The target was a serine kinase from Paenibacillus.

Target sequence: MVNHKVTVLNQMGLHTRPVKEIVKTAGGFRSEILIKRETKTANAKSFVSTIALGAARGTELLLTAEGEDEEQALREIVELFENKFGED

Starting antibody Fv, with the heavy chain (HC) and light chain (LC) each numbered sequentially: VH: EVQLQQSGAELVRPGASVKLSCKASGYTVTYIEMHWVKQTPVHGLEWIGAINPLYGLTVYNQKFKGKATLTADISSTTAYMELRSLTSEDSAVYFCISFNVVTAIDYWGQGTTLTVSS VL: DIVMTQSPSSLAVSAGEKVTLSCKSSQSLLIEETKRNQLAWYQQKPGLSPTLLIYWGSNRFSGVPDRFTGSGSGTDFTLTITSVQAEDLAVYYCKQHEGFWTFGGGTKLEIK

Modelled complex:
């Protein structure tokens, strides 16, 4: 299992479009990918679970990946956050 | 195989509240979302919302915010939906659905008929 | 919201005939990385709850007869029943889980 902290950097936060990007990217990996906000945990492969986090700009999240492709999965999800989901 | 047993038919008056239950058996909770759907002849199948029973996260269709409240009890493997301020428009069949986010396989409960009548 | 449009709204066929049901989405449901579509088909027999027929656009659920085939990708999906049986009398729905769930309006299949 690998993990990495990210911060929501885009102004609109995790609204519909960024969440769809996360879900589509996570769906390409065999690893379990979780997004943790404080006590709340979402499965990154589920749109409804991930959108439910309500993560606004400035929210800190813990990403975890566990599985055979965990390193690449984590790296690609972290890159989405760092690139602000192509927004701003 | 997942089995979902929903609570029995309800006949209630306008303005009241009702709490519907959905007891699950035969599944691993790790990847499961519990979804709720309303069926009427006029609107067909309408998604109400979902709850992650393991982590408690809820999300609602905007149309049902303020109307429906989803809860779950992991120890009894039971999901609940409370509907408040009932009107005749809330008369419908309500289904609970266990959805596996990894496999996309789902199972539907048998449905609960709610009749709101003065 | 992603709009799901089914056609026809109803049809009646003789047993043994082939039927093709259409489901179109207002947005692509395809995950390019896996080639999976976030689309399911359901059968609802009279008086019963919907049951899963097809998931990921083309994967037949366990126990579903081979005469049911899901096909299509992206925005255009088809459910084909190659030799309709009397027990196939039902309403058929499609649903997407790309976003907040939305269902098609259904196709009612009757057997002459």

All structures and binding effects described here were predicted from computer models, and none was measured.

## Candidate 1: LC I31S and LC F100G

When introduced into the starting binder, LC I31S and LC F100G were predicted to impair binding severely. LC F100, in CDR-L3, had rested against the helical target residues F47 and I51, while LC I31, in CDR-L1, only grazed target K24. With both replacements, the antibody could not be placed reliably on the target. Removing an aromatic ring from a hydrophobic patch was a plausible cause, although the two changes were not separated. The starting design remained the template.

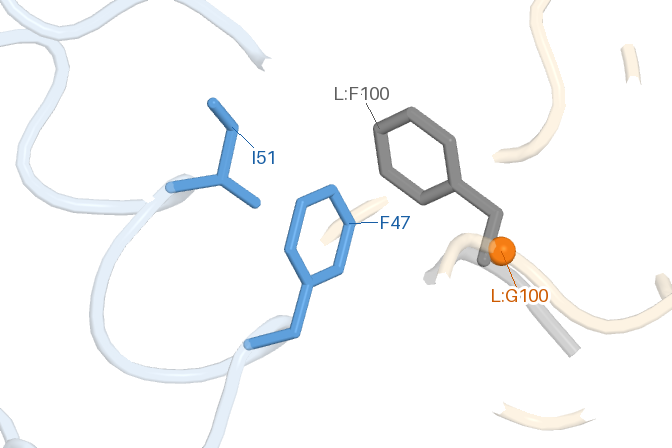
LC F100G beside target F47 and I51, with the old side chain in gray, the new one in orange and target residues in blue. Only one of the repeated predictions is pictured each time, with dashes for its possible hydrogen bonds; the discussion ignores those that don't recur across predictions.

## Candidate 2: HC Y31H and HC G56D

Together, HC Y31H and HC G56D appeared to improve predicted binding. In CDR-H1, HC Y31 had leaned on E32 in a target strand, whereas the smaller histidine made only light contact with target E32 and N43. In CDR-H2, HC G56 had no consistent partner, and the aspartate just reached target K40.

Histidine may have suited this polar surface, and a negative charge near a lysine may have helped. However, such faint contacts did not explain the gain, and neither replacement could be credited alone. This candidate became the template.

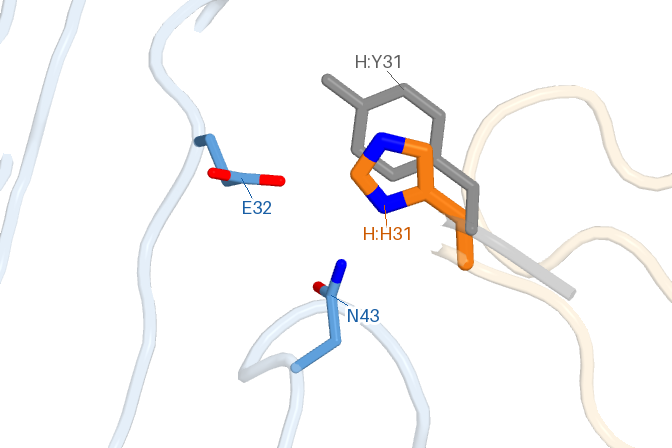
HC Y31H, shown with target E32 and N43.

## Candidate 3: HC E33D

With HC E33D in CDR-H1, binding was expected to decrease relative to the template. The glutamate had hydrogen-bonded to target S46 and S49 and lain against target V48. Aspartate, which has the same charge but is one methylene shorter, kept only the bond to S46.

Other contacts rearranged as well: LC F100 left target I51, for example, while LC E98 gained a salt bridge to target K20. The likeliest reading was that HC position 33 needed the reach of glutamate to span the target loop and the adjoining helix. The template kept HC E33.

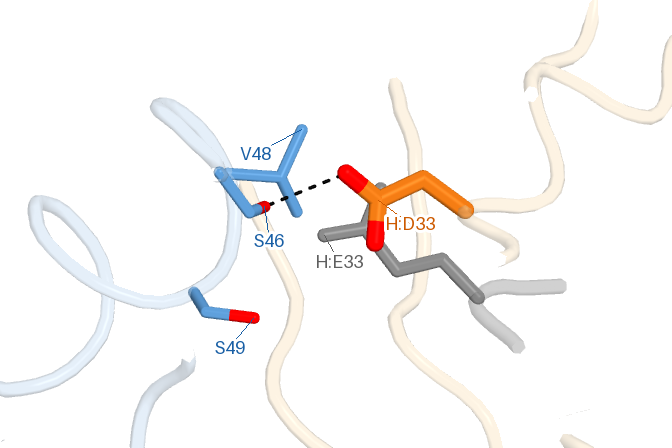
HC E33D, shown with target S46, V48 and S49.

## Candidate 4: LC E98A and LC G99D

With LC E98A and LC G99D, both in CDR-L3, the predicted affinity fell sharply. LC E98 had formed a salt bridge with target K24, and LC G99 had sat at the edge of target K20 and F47. In the candidate the antibody shifted, so that LC D99 paired with target K40 and LC A98 brushed target K40 and T41.

HC E33 also lost its hydrogen bond to target S49, and HC Y55 and HC L57 came away from target T41 and A52, respectively. An acid moved one position along the loop thus seemed a poor substitute for the original, though the shift could have come from either change. Neither was kept.

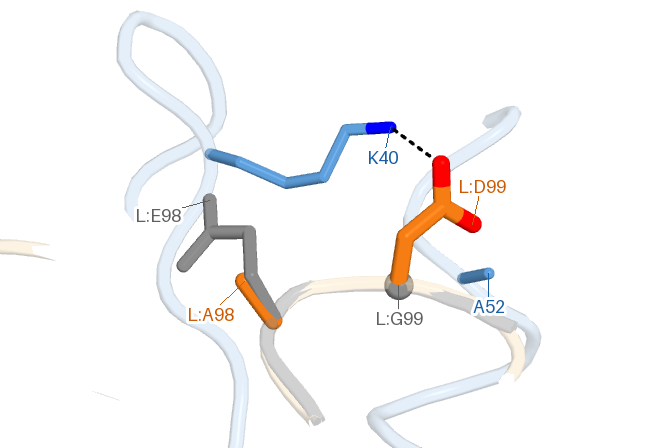
LC G99D and LC E98A, shown with target K40 and A52 and with the old binder overlaid on the new pose.

## Candidate 5: LC S28L and LC G99I

Under LC S28L and LC G99I, the modelled interface became weaker. LC S28, in CDR-L1, had been marginally in touch with target K24, and the leucine found no lasting contact. LC I99 pressed against target T16, K20 and F47, where glycine had hardly touched the surface.

The added contact did not account for the outcome. A β-branched residue may have strained a loop that relied on glycine's flexibility, or the exposed leucine may have carried a cost. The template was unchanged.

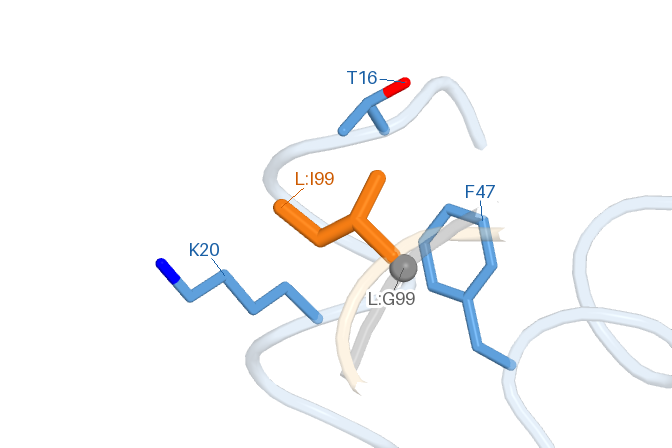
LC G99I, shown with target T16, K20 and F47.

## Candidate 6: HC H35R and LC F100W

Introducing HC H35R and LC F100W was predicted to impair binding greatly. HC H35, in CDR-H1, had contacted target V48, and LC F100 had covered target F47 and I51. The antibody adopted a different pose, in which neither new side chain held a steady contact with the target.

Both replacements added bulk at a hydrophobic patch, and arginine also brought a charge. Either could have prevented the original fit, and both were discarded.

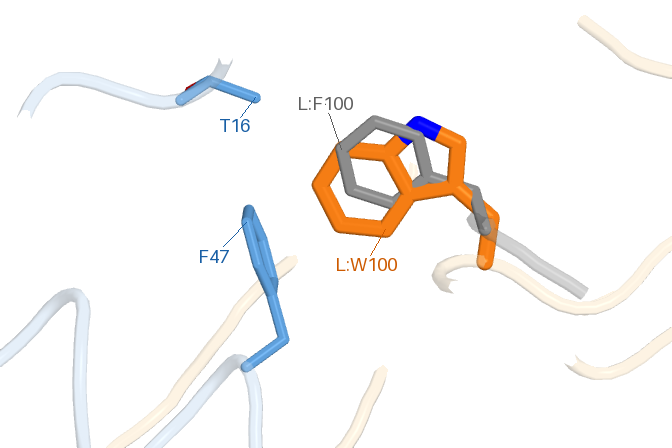
LC F100W, shown with target T16 and F47 and with the old binder overlaid on the new pose.

## Candidate 7: LC E98L

In the models, LC E98L appeared to weaken binding markedly. The salt bridge between this CDR-L3 glutamate and target K24 disappeared, and the antibody settled into another pose, with the backbone of LC L98 hydrogen-bonded to target S49.

Leucine is roughly the size of glutamate but cannot pair with a lysine. Because this was a single replacement, it suggested that the charge at LC position 98 helped orient the antibody on the target helix. The template retained the glutamate.

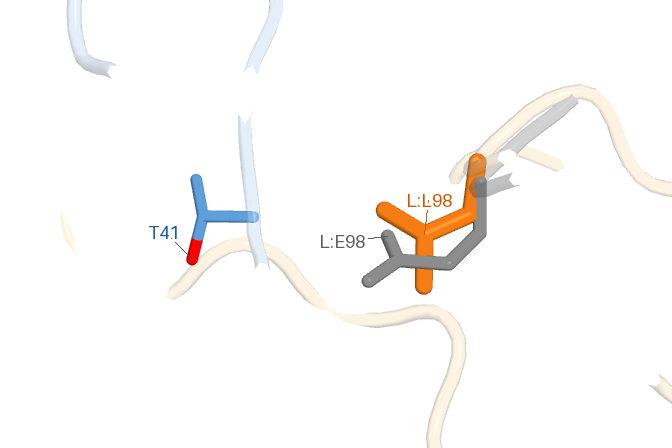
LC E98L, shown with target T41 and with the old binder overlaid on the new pose.

## Candidate 8: HC Y55S

Once HC Y55S was made in CDR-H2, binding was expected to drop below that of the template. The tyrosine had lain against T41 on a target strand. Serine contacted target K40 and T41 and hydrogen-bonded to the T41 backbone. Elsewhere, HC L57 picked up target L53, while HC E33 lost its bond to target S49.

A small polar group probably could not make up for the broad surface of the ring, even with a new hydrogen bond. The replacement was not carried forward.

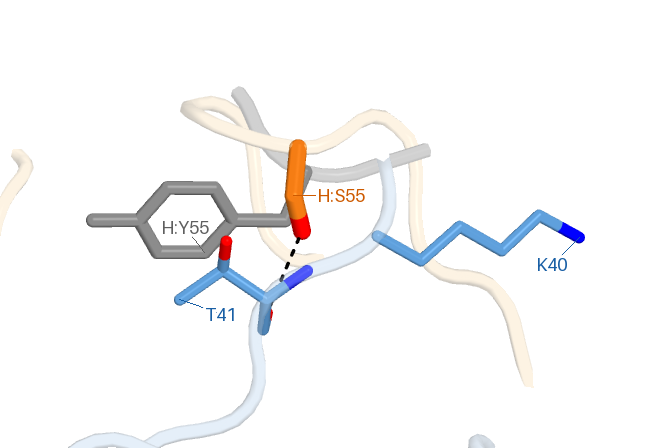
HC Y55S, shown with target K40 and T41.

## Candidate 9: HC Y55W

With HC Y55W, the computed affinity for the target fell. The contact with target T41 was lost as the antibody docked differently. The tryptophan lay against target K24, and its backbone hydrogen-bonded to target K20, on the helix that the LC had previously engaged.

Taken with the serine result, this suggested that tyrosine was about the size the site accommodated, and that aromatic character alone was not enough. HC Y55 stayed in the template.

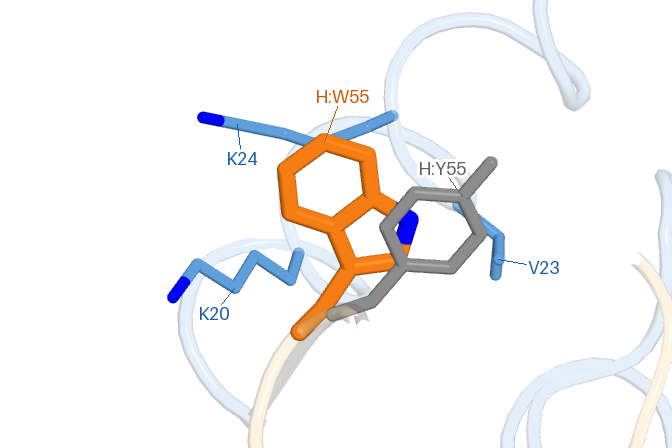
HC Y55W, shown with target K20, V23 and K24 and with the old binder overlaid on the new pose.

## Candidate 10: HC N52D

Under HC N52D, the predicted interface became much stronger. The asparagine, in CDR-H2, had made no stable contact with the target. Aspartate sat against target S49 and hydrogen-bonded to it. HC E33 gave up its own bond to S49 and gained one to the backbone of target V48, while HC H31 formed a hydrogen bond with target N43. HC A50 took over from HC H35 against target V48, and LC Q27 lost its bond to target K20.

Aspartate has nearly the shape of asparagine, but its carboxylate is a stronger hydrogen-bond acceptor. It probably satisfied the serine and freed HC E33 to engage the backbone near the start of the target helix, a setting that commonly favors negative charge. This candidate became the template, now carrying HC Y31H, N52D and G56D.

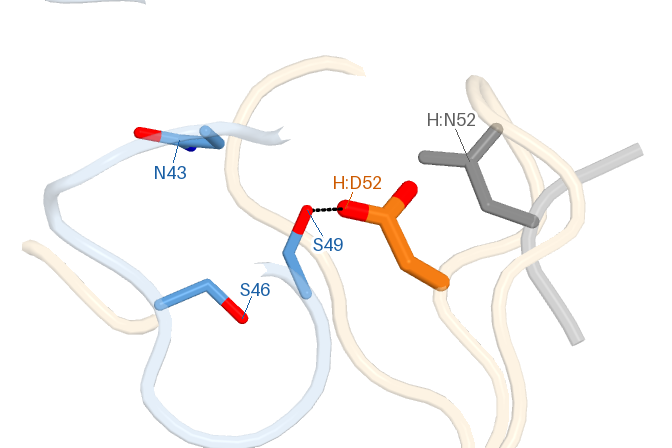
HC N52D, shown with target N43, S46 and S49.

## Candidate 11: LC E98L

When introduced into the updated template, LC E98L was predicted to impair binding heavily. In this background, the salt bridge from LC E98 went to target K20 rather than K24. Leucine still lay against K20 but offered it no countercharge.

HC E33 lost its bond to the backbone of target V48, HC D52 sat less closely against target S49, and HC V101 left target K45. New contacts, including LC Q27 with target K20 and LC F100 with target I51, did not compensate. The large penalty in both backgrounds pointed to a need for the acid, whichever lysine it paired with. The replacement was dropped.

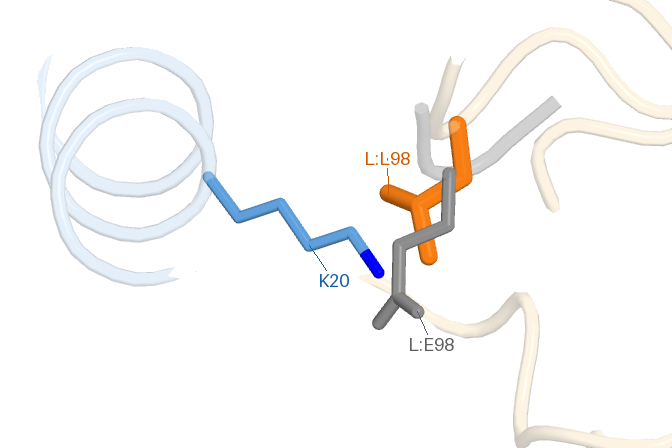
LC E98L, shown with target K20.

## Candidate 12: HC V59Y and HC V101I

HC V59Y and HC V101I appeared to reduce predicted binding substantially. Both larger side chains kept the partners of the original valines: target V48 and I51 for HC position 59 in CDR-H2, and the target loop residues K45 and S46 for HC position 101 in CDR-H3. However, the hydrogen bonds from HC H31 to target N43 and from HC E33 to the target V48 backbone were lost.

Extra bulk at one or both sites may have nudged the surfaces apart enough to break these bonds. The template kept both valines.

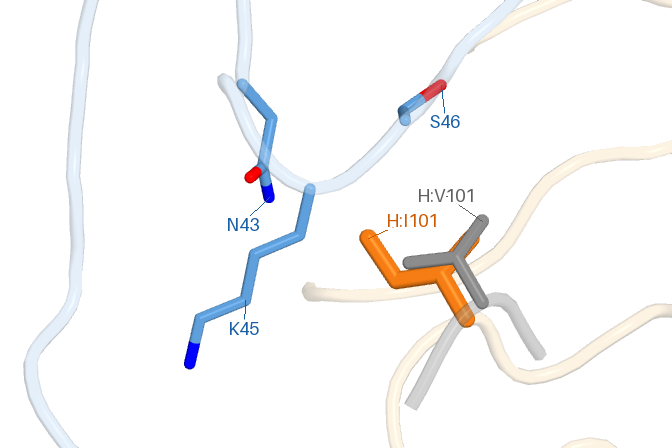
HC V101I, shown with target N43, K45 and S46.

## Candidate 13: HC V102D and LC I31L

With HC V102D and LC I31L in place, binding was expected to fall far below that of the template. In CDR-H3, HC D102 only skimmed target K45, as the valine had, and formed no salt bridge. In CDR-L1, LC L31 rested on target K24 just as isoleucine had.

LC F100 regained target I51, but HC H31 and HC E33 lost their bonds to target N43 and the V48 backbone, and HC Y55 left target L34. The contacts at the replaced positions did not explain these losses. Neither replacement was retained.

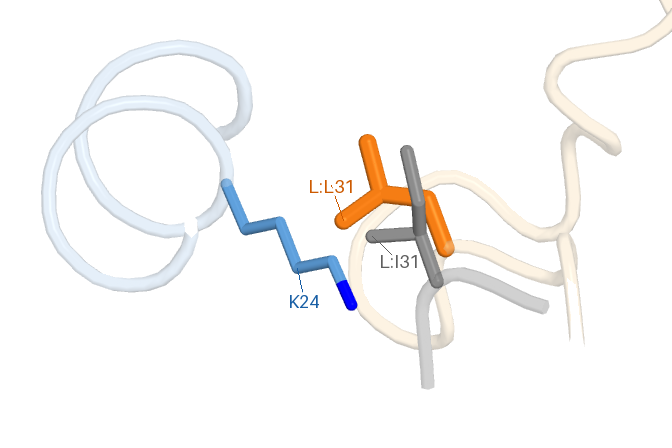
LC I31L, shown with target K24.

## Candidate 14: LC G99F

With LC G99F, the predicted affinity dropped steeply. Where the CDR-L3 glycine had scarcely met target K20 and F47, phenylalanine lay against both and against target T16. HC E33 again lost its bond to the target V48 backbone.

This single replacement showed that filling the space could be costly in the models. As the aspartate and isoleucine candidates had hinted, the position seemed to need glycine's small size or its backbone freedom. The template was left as it was.

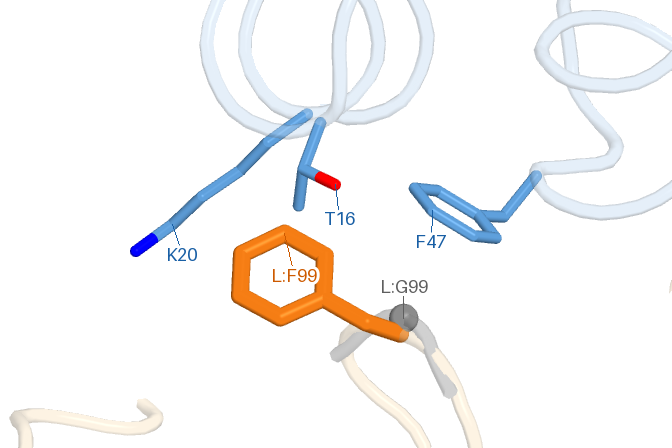
LC G99F, shown with target T16, K20 and F47.

## Candidate 15: HC T58I and HC V102P

Under HC T58I and HC V102P, the computed interface weakened. HC position 58, in CDR-H2, stayed at the fringe of target A52, while proline at HC position 102 lost the valine's slight contact with target K45.

At target V48, HC H35 and the framework residue HC W47 moved in, while HC A50 and HC E33 came away, the latter losing its backbone hydrogen bond too. A new bond between the backbones of HC Y55 and target T41 did not offset this. Proline may have reshaped CDR-H3, but its effect was not isolated. Neither change was adopted.

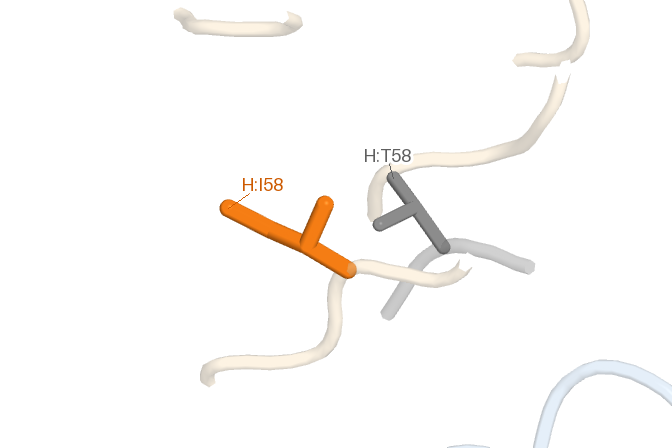
HC T58I, with no target residue near enough to be drawn.

## Final design and target preferences

The best design was candidate 10, which carried HC Y31H, N52D and G56D with an unchanged LC. Its interface was modelled with confidence, and it was predicted to bind far better than the starting antibody.

Final sequence: VH: EVQLQQSGAELVRPGASVKLSCKASGYTVTHIEMHWVKQTPVHGLEWIGAIDPLYDLTVYNQKFKGKATLTADISSTTAYMELRSLTSEDSAVYFCISFNVVTAIDYWGQGTTLTVSS VL: DIVMTQSPSSLAVSAGEKVTLSCKSSQSLLIEETKRNQLAWYQQKPGLSPTLLIYWGSNRFSGVPDRFTGSGSGTDFTLTITSVQAEDLAVYYCKQHEGFWTFGGGTKLEIK

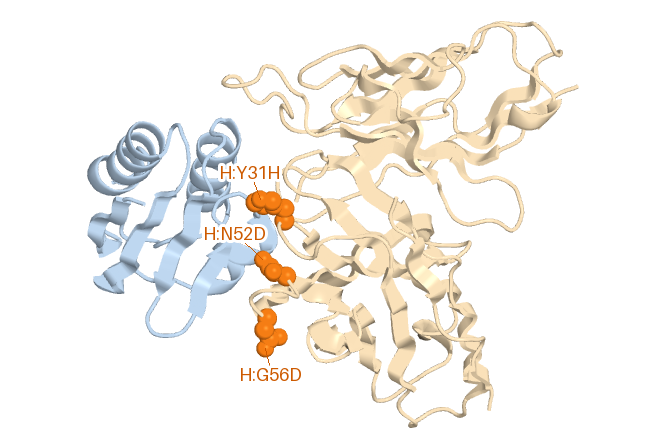
The whole final complex, with the target in pale blue, the binder in pale orange and the side chains that differ from the start as orange spheres.

The predictions favored acidic side chains of suitable length at three positions. HC D52 bonded to target S49, HC E33 reached target S46 and the V48 backbone, and LC E98 paired with a lysine on the target helix, K20 in the final design. HC H31 added a hydrogen bond to target N43, although it was only ever introduced together with HC D56.

Around these polar contacts, the models favored keeping the existing hydrophobic fit. This meant HC A50 and V59 at target V48, LC F100 at target F47, LC I31 at target K24, HC L57 at target A42, S49 and A52, and HC V101 at the target K45–S46 loop. Support for these residues came from their contacts or from paired replacements, whereas single replacements directly supported tyrosine at HC position 55 and glycine at LC position 99.

The predictions argued against shortening HC E33, removing the charge of LC E98, resizing HC Y55 or putting a side chain on LC G99. They also disfavored added bulk around target F47, V48 and I51, where larger residues came with lost hydrogen bonds or a changed pose.